# Editing a minibinder against a YdhG-like protein

The target is a YdhG-like domain-containing protein from Lapidilactobacillus.

Target sequence: MVKYENLPESLAAIPETKYAERIADFIKWVQAEFPNLQLRLAWNQPMFTDHGTFILGLSAAKNHMAIAAEDRAFTKFLPEIEAAGYPHTKQLFQIPWTATIDHDLLKRLIRFNIDDKADVTTVWR

Starting binder, the first reference: EDVEEKLKEILKEVSDFITDDDDEDVIMFYVFASVIKKFGGRLSEEDLLKIVRMVKEFLDSKGVNMSLEEIREALTQ

Modelled complex:
């Protein structure tokens, strides 16, 4: 399996330039709103952590941006995820490239996860 | 404990959400993010081995070539 060393390599692998730009812009937005989060790669995809613990993961699929949130955060915000019209599994949700990113929802989800995992010292809870 | 049953449910749901056009990296994201979120980092060695083997079978069925060791590493990052 090819391993990417950094975010630019991960983004360059996204076939559609406009979707790569949308993910890059979203990452910049997350960094601006939450400057203490650290960005790394997991499974060649962008992952935000706080003091080493998982907060948010992203993947650019053909038709959507896939979002992985911590289980407690996902469960708490599921009604709003559904209200936004975002398709989901029991574990992940999708923001179609044709849909608007609900920045308020994502901001609240990320802040909840940071606060809820403040004492977590492992990548995964 | 029903790790095998829960994992089958997860992988079925992942299979419904990914397409033939999705890159290996996307497939890996769906699989590993879903599995790790469900089971966390508190797995016995016996349960981890079950998960690794079942994930290997799933990934092979989707054309994703990962070794058992690579899968174990991905699950324990």
């Amino acid at each position: 399996m090819v391993k990417y060393e950094n975010l630019p390599e991960s983004l360059a692998a996204i076939p559609e330039t406009k979707y790569a730009e949308r993910i890059a812009d979203f990452i910049k937005w997350v960094q601006a709103e939450f400057p203490n989060l650290q960005l790394r790669l997991a499974w060649n995809q962008p992952m935000f952590t706080d003091h080493g613990t998982f907060i948010l993961g992203l993947s650019a699929a053909k038709n959507h941006m896939a979002i992985a949130a911590e289980d407690r955060a996902f469960t708490k915000f599921l009604p709003e995820i559904e209200a936004a019209g975002y398709p989901h599994t029991k574990q992940l949700f999708q923001i179609p490239w044709t849909a608007t990113i609900d920045h308020d929802l994502l901001k609240r989800l990320i802040r909840f996860n940071i606060d809820d995992k403040a004492d977590v010292t492992t990548v995964w809870r | 404990e029903d790790v095998e049953e829960k994992l089958k449910e997860i992988l079925k749901e992942v299979s419904d959400f990914i397409t033939d056009d999705d890159d290996e990296d996307v497939i890996m994201f769906y699989v590993f993010a879903s599995v790790i979120k469900k089971f966390g980092g508190r797995l016995s060695e016996e349960d981890l081995l079950k998960i690794v083997r079942m994930v290997k079978e799933f990934l092979d069925s989707k054309g994703v070539n990962m070794s058992l060791e690579e899968i174990r590493e991905a699950l324990t990052q």

Nothing here is measured at the bench: all structures and all effects on binding are computed predictions.

## Variant 1: I36R, K38V

Together, I36R and K38V in binder helix 2 are predicted to be neutral, so the reference stays. Arg36 lies against the target's Trp43 and Trp124 as isoleucine does, presumably using the nonpolar part of its side chain. Val38 rests on target Gln91, which Lys38 only grazes, while binder Ala33 loses target Leu92.

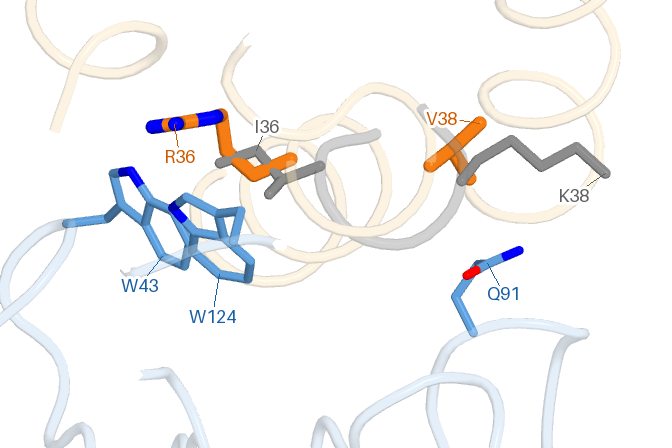
I36R and K38V beside target Trp43, Gln91 and Trp124, with old side chains gray, new ones orange and target residues blue. In every panel, a dashed line is a polar contact in that particular model; the discussion ignores those that don't recur across predictions.

## Variant 2: E13Q, D21E, F29L

E13Q, D21E and F29L bring a large predicted loss. The complex cannot be modelled reliably, so only the old contacts offer clues. Binder Glu13 meets target Thr89 and Lys90, loop residue Asp21 pairs with target Lys62, and Phe29 in helix 2 sits among the target's Trp43, Gln45 and Gly57 to Ser59. Leucine may underfill that broad site, although its effect is not isolated.

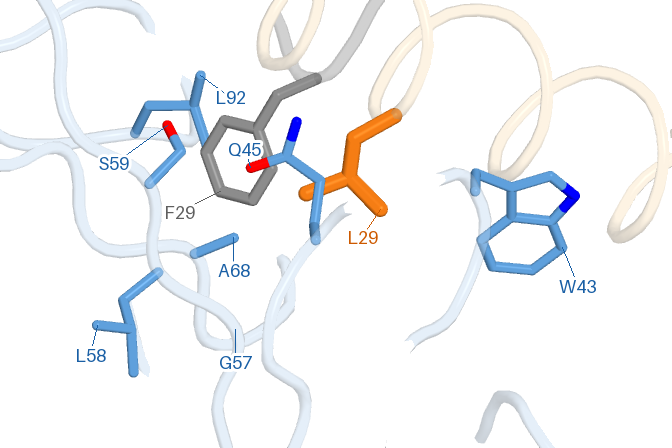
F29L with target Trp43, Gln45, Gly57 to Ser59, Ala68 and Leu92.

## Variant 3: E13Q, D25E, A74Y

The calculation disfavors E13Q, D25E and A74Y. In helix 1, Gln13 keeps the glutamate's contacts. The longer Glu25 in helix 2 still hydrogen-bonds to target Tyr4 but gives up the aspartate's bond to target Asn44. Tyr74 in helix 4 adds packing against target Trp43, which apparently does not compensate.

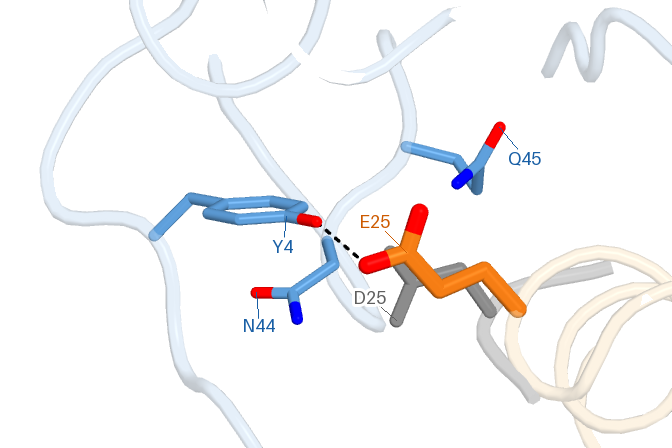
D25E with target Tyr4, Asn44 and Gln45.

## Variant 4: E13D, M28F, G40D

E13D, M28F and G40D are predicted to be tolerated, without displacing the reference. The shorter Asp13 still reaches target Thr89 and Lys90, Phe28 covers target Met1 and Trp43 as methionine does, and loop position 40 has no lasting partner either way. A new salt bridge from binder Lys38 to target Asp71 may offset contacts lost by binder Lys37.

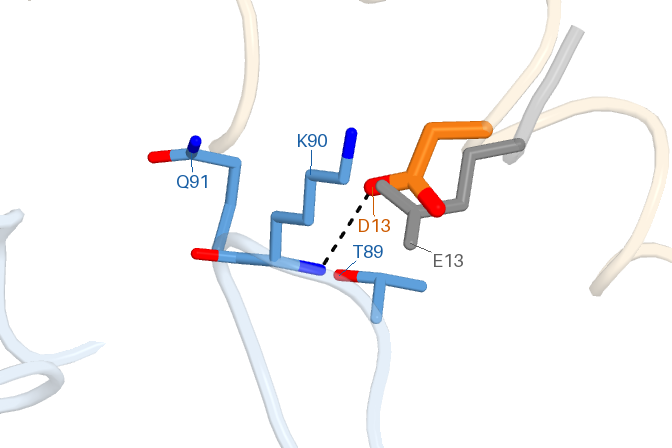
E13D with target Thr89, Lys90 and Gln91.

## Variant 5: D23T, I36R

Pairing D23T with I36R gives a predicted loss. No dependable binding geometry emerges. Since Arg36 is tolerated in variant 1, suspicion falls on Thr23, though the earlier variant also carries K38V. Binder Asp23 only brushes target Ala13, so its contacts do not explain the result.

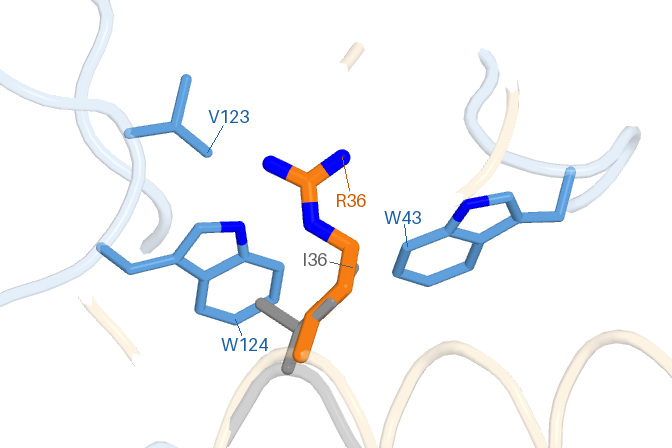
I36R with target Trp43, Val123 and Trp124.

## Variant 6: F32M, K37S, E70W

F32M, K37S and E70W produce a large predicted gain and enter the reference. In helix 2, Met32 keeps the phenylalanine's contact with target Trp43. Lys37 bonds to the backbone of target Ala69 and Gln91, whereas the compact Ser37 bonds to the target's Asp71 backbone and to Gln91. Binder position 70 in helix 4, previously almost unengaged, now lays a broad ring against target Met1, Lys3, Trp43 and Asn44. The credit cannot be divided among the edits.

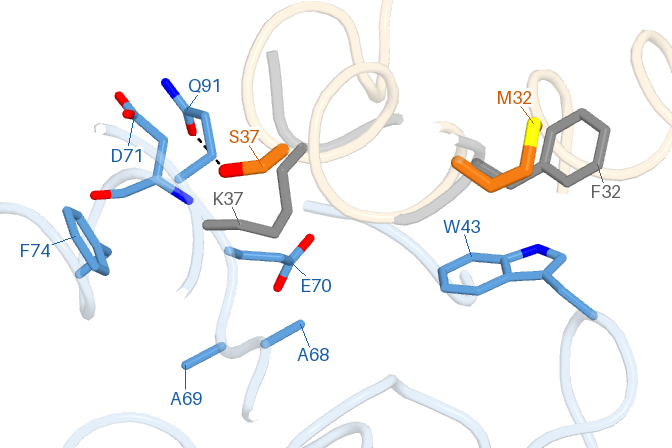
K37S and F32M with target Trp43, Ala68 to Asp71, Phe74 and Gln91.

## Variant 7: E24P, G41N

E24P with G41N is favored by the calculation, and both are carried forward. Pro24, early in helix 2 where proline often fits, retains the contact with target Met1. In the following loop, Gly41 hardly reaches the target, but Asn41 hydrogen-bonds to its Thr122 and Trp124 backbone. Binder Arg42 and Gln77 also gain bonds to this C-terminal tail, a plausible source of the improvement.

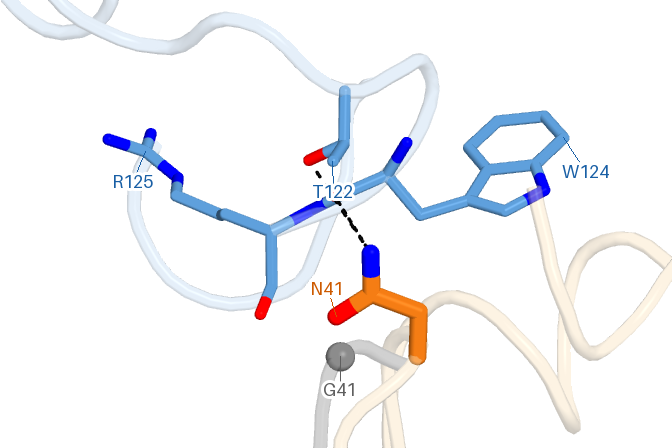
G41N with target Thr122, Trp124 and Arg125.

## Variant 8: D25E, V26A, Q77E

The prediction is essentially unchanged by D25E, V26A and Q77E, and none is kept. This time Glu25 preserves the bonds to both Tyr4 and Asn44 of the target. The smaller Ala26 loses most of valine's contact with target Ala61, while terminal Glu77 adds a salt bridge to target Arg40. These effects may cancel.

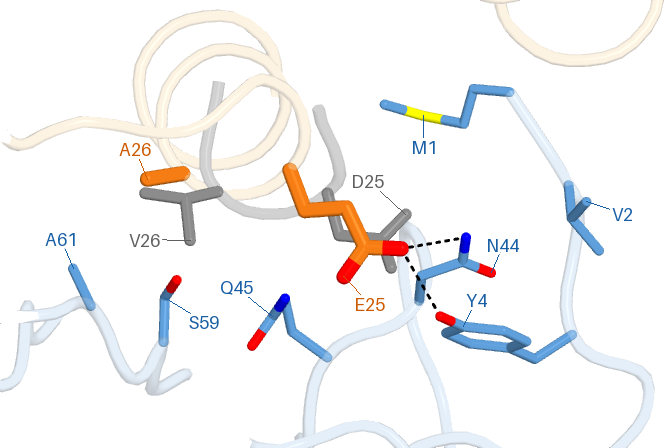
D25E and V26A with target Met1, Tyr4, Asn44, Ser59 and Ala61.

## Variant 9: F17L, S37I

F17L and S37I are predicted to be damaging. In helix 1, Phe17 covers target Pro87 to Thr89 and Gln94, a patch that leucine scarcely reaches. Ile37 still touches target Glu70 and Gln91, but it has no hydroxyl, and the serine's hydrogen bonds disappear. Either edit could be responsible.

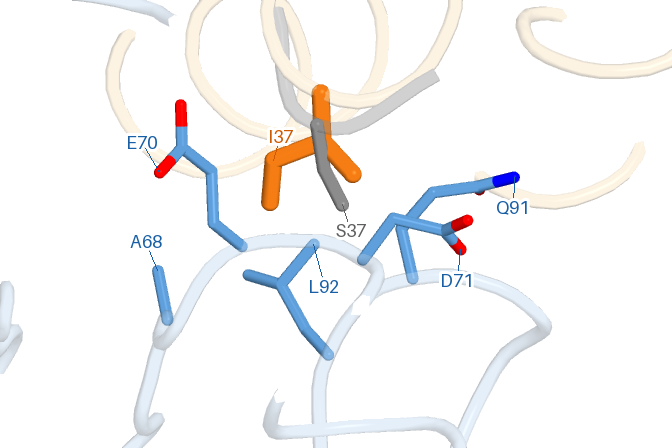
S37I with target Ala68, Glu70, Asp71, Gln91 and Leu92.

## Variant 10: D23S, S37T

With D23S and S37T, the result is a predicted loss. Loop position 23 goes from marginal contact to nothing steady. Thr37 has a hydroxyl, yet it loses the serine's bonds to target Asp71 and Gln91 and touches only target Glu70. Taken with Ile37, this suggests that a side chain branching close to the backbone fits poorly here.

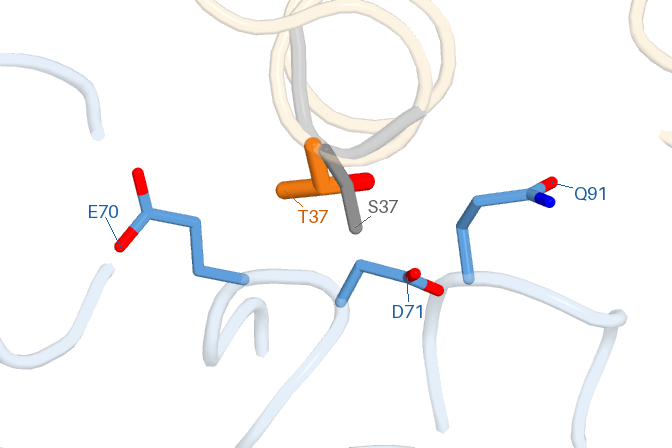
S37T with target Glu70, Asp71 and Gln91.

## Variant 11: F17W, M66Y, A74E

F17W, M66Y and A74E are predicted to be advantageous, making this the new reference. Trp17 covers much of the phenylalanine's patch, at target Pro87, Thr89 and Gln94. Loop residue Tyr66 settles against target Met1, which methionine only skims. Glu74 keeps the alanine's backbone bond to target Trp124 and adds packing and a hydrogen bond with target Trp43, whose ring NH is a natural partner for a carboxylate.

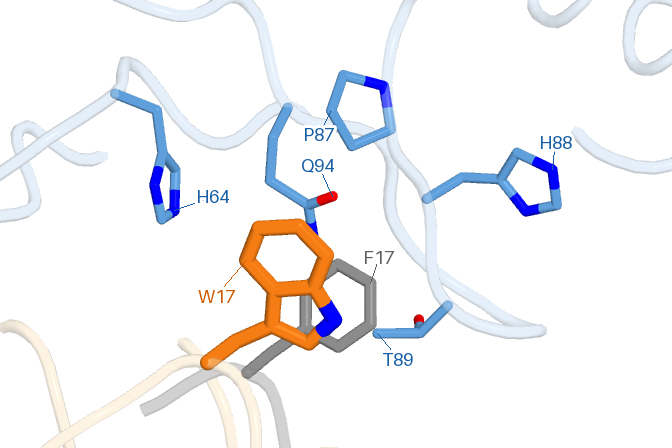
F17W with target His64, Pro87, His88, Thr89 and Gln94.

## Variant 12: F29Y, Y66L

F29Y and Y66L are strongly disfavored by the calculation. Leu66 maintains contact with target Met1. Tyr29 occupies the phenylalanine's site and even adds hydrogen bonds to the backbone of target Gly57, Leu58, Ala66 and Ala68. A possible explanation is that crowding a hydroxyl into this site, away from water, costs more than those bonds return.

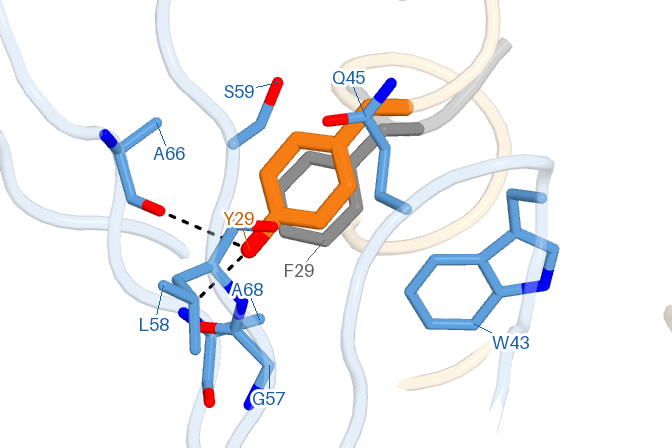
F29Y with target Trp43, Gln45, Gly57 to Ser59, Ala66 and Ala68.

## Variant 13: M32W, A33L

Enlarging helix 2 through M32W and A33L causes a large predicted loss. Trp32 reaches target Trp124 as well as Trp43, and Leu33 trades the alanine's contact with target Leu92 for Phe54, Ala68 and Trp124. Meanwhile binder Ile36, Glu74 and Gln77 each give up an interaction, suggesting that the added bulk disturbs the surrounding fit.

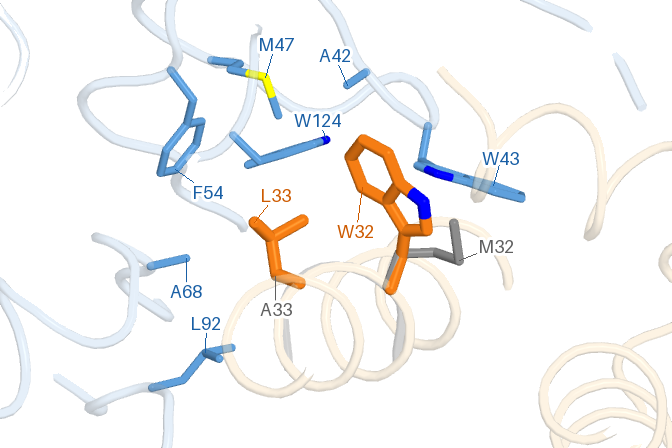
A33L and M32W with target Trp43, Phe54, Ala68, Leu92 and Trp124.

## Variant 14: F29M, I36Q, N41G

F29M, I36Q and N41G are predicted to be severely damaging. Flexible Met29 reaches target Leu92 but misses Gly57 and Ala68, which the flat ring touches. Returning to Gly41 removes that position's hydrogen bonds to the target's tail. Gln36 preserves the isoleucine's packing and adds a bond to target Trp43, so the other two edits are the likelier causes.

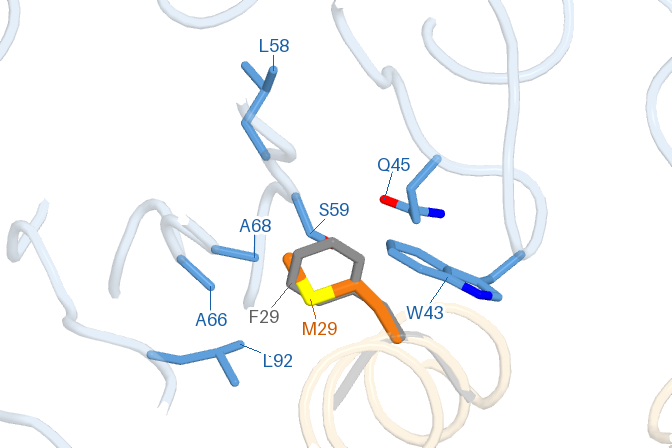
F29M with target Trp43, Gln45, Leu58, Ser59, Ala66, Ala68 and Leu92.

## Variant 15: W17L, Y30F, M32I

W17L, Y30F and M32I add up to a predicted loss. Leu17 no longer reaches target Pro87, while Ile32 stays on target Trp43. In helix 2, Phe30 retains the tyrosine's packing but cannot make its hydrogen bonds to target His64 and Gln94, possibly leaving those polar groups less well satisfied.

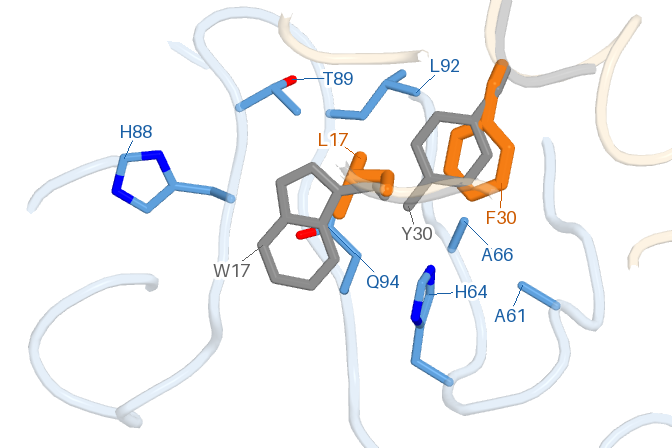
Y30F and W17L with target His64, Ala66, Thr89, Leu92 and Gln94.

## Variant 16: Y30F, R42M

Y30F combined with R42M is disfavored by the calculation. Phe30 lacks the bonds to target His64 and Gln94 and here touches only target Ala66. In the loop, Met42 lets go of target Arg125, whose backbone the binder's arginine holds. Two losses involving Phe30 point to a useful hydroxyl, though neither tests it alone.

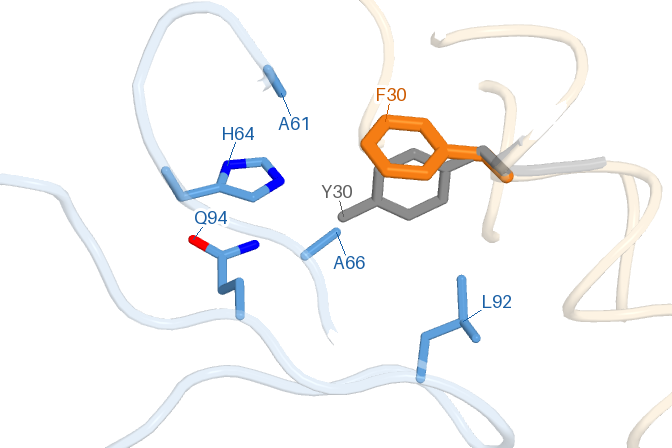
Y30F with target Ala61, His64, Ala66, Leu92 and Gln94.

## Variant 17: V26M, A33L

For V26M and A33L, the predicted loss is large. Met26 meets target Ala61 just as valine does. Leu33 leaves target Leu92 and extends to Trp43, Phe54, Ala68 and Trp124, while binder Phe29 and Trp70 lose target Trp43, and binder Tyr30 loses its packing against target His64. As in variant 13, leucine seems to act as a wedge where alanine permits a close approach.

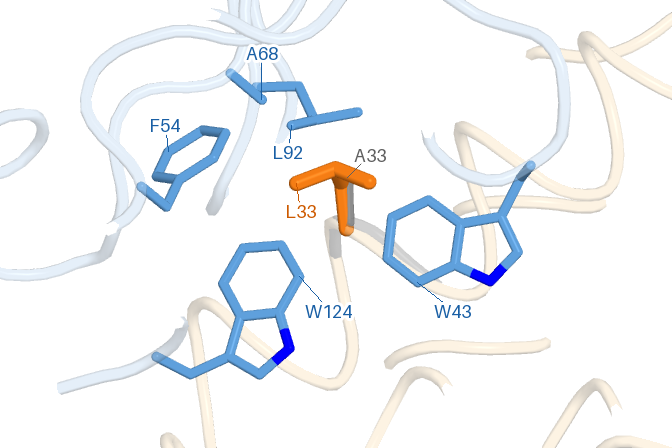
A33L with target Trp43, Phe54, Ala68, Leu92 and Trp124.

## Variant 18: W17S, W70E

W17S and W70E yield a predicted gain and are adopted into the reference. Ser17 exchanges the tryptophan's packing for a hydrogen bond to target Gln94. Binder position 70 returns to glutamate and releases target Trp43, so its ring is dispensable at this stage. Binder loop residues Thr19 and Asp22 now meet target Lys62 and Ala61, respectively. Better seating of that loop might contribute, but the contacts explain the gain only partly.

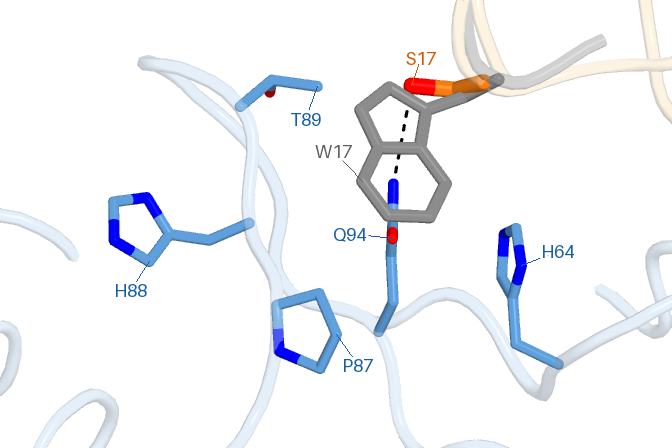
W17S with target His64, Pro87, His88, Thr89 and Gln94.

## Variant 19: S34L, V64A

S34L and V64A are predicted to be damaging and are left out. Leu34 in helix 2 presses on target Gln91 and Leu92, which serine only grazes, while loop residue Ala64 loses the valine's faint contact with target Met1. Binder Ala33 separates from target Leu92, and binder Ser37 loses its bond to target Asp71, so the larger residue may be displacing its neighbors.

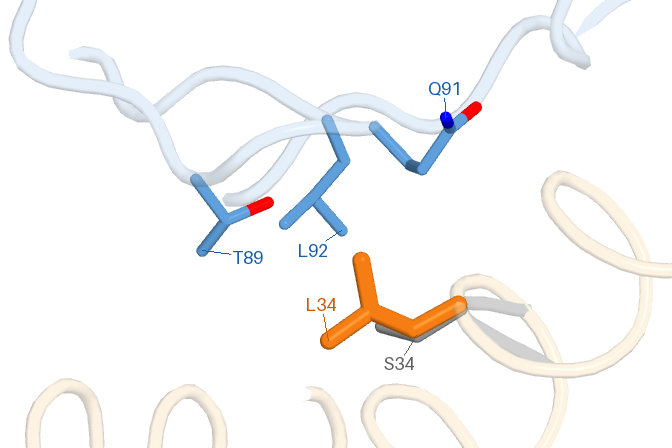
S34L with target Thr89, Gln91 and Leu92.

## The resulting design

Variant 18 is the best overall, with a confidently modelled interface and a large predicted gain over the start. Its net edits are F17S, E24P, F32M, K37S, G41N, M66Y and A74E.

Final sequence: EDVEEKLKEILKEVSDSITDDDDPDVIMFYVMASVISKFGNRLSEEDLLKIVRMVKEFLDSKGVNYSLEEIREELTQ

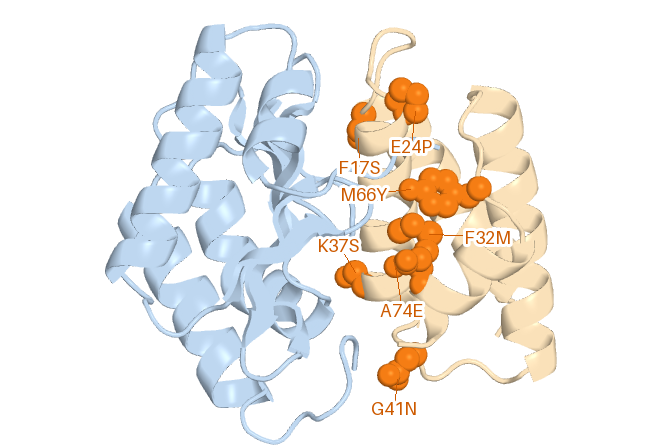
The whole final complex, with the target pale blue, the binder pale orange and side chains that differ from the start as orange spheres.

## What this target wants from a binder

Every variant combines edits, so preferences at single positions are inferences. The predictions favor an interface built on binder helix 2. Phe29 supplies a nonpolar ring against the target's strands, and variants with leucine, methionine or tyrosine there all fare much worse. Tyr30 offers both a ring and a hydroxyl for target His64 and Gln94. Position 33 is best kept small, and position 37 suits a serine bonded to the target's Asp71 backbone. Binder Met28, Met32 and Ile36 cover target Trp43 and appear more permissive.

Around this core, the calculation favors well-placed polar groups: binder Asn41 and Arg42 at the target's C-terminal tail, Glu74 at target Trp43, and Ser17 at target Gln94. The best design also retains acidic Glu13 and Asp21 opposite target Lys90 and Lys62.

The predictions argue against leucine at binder positions 17, 33 and 34, branching at 37, removing the hydroxyl at 30 and, more tentatively, replacing Asp23. Extra contacts tend to be disfavored when they come at the expense of the close fit of helix 2.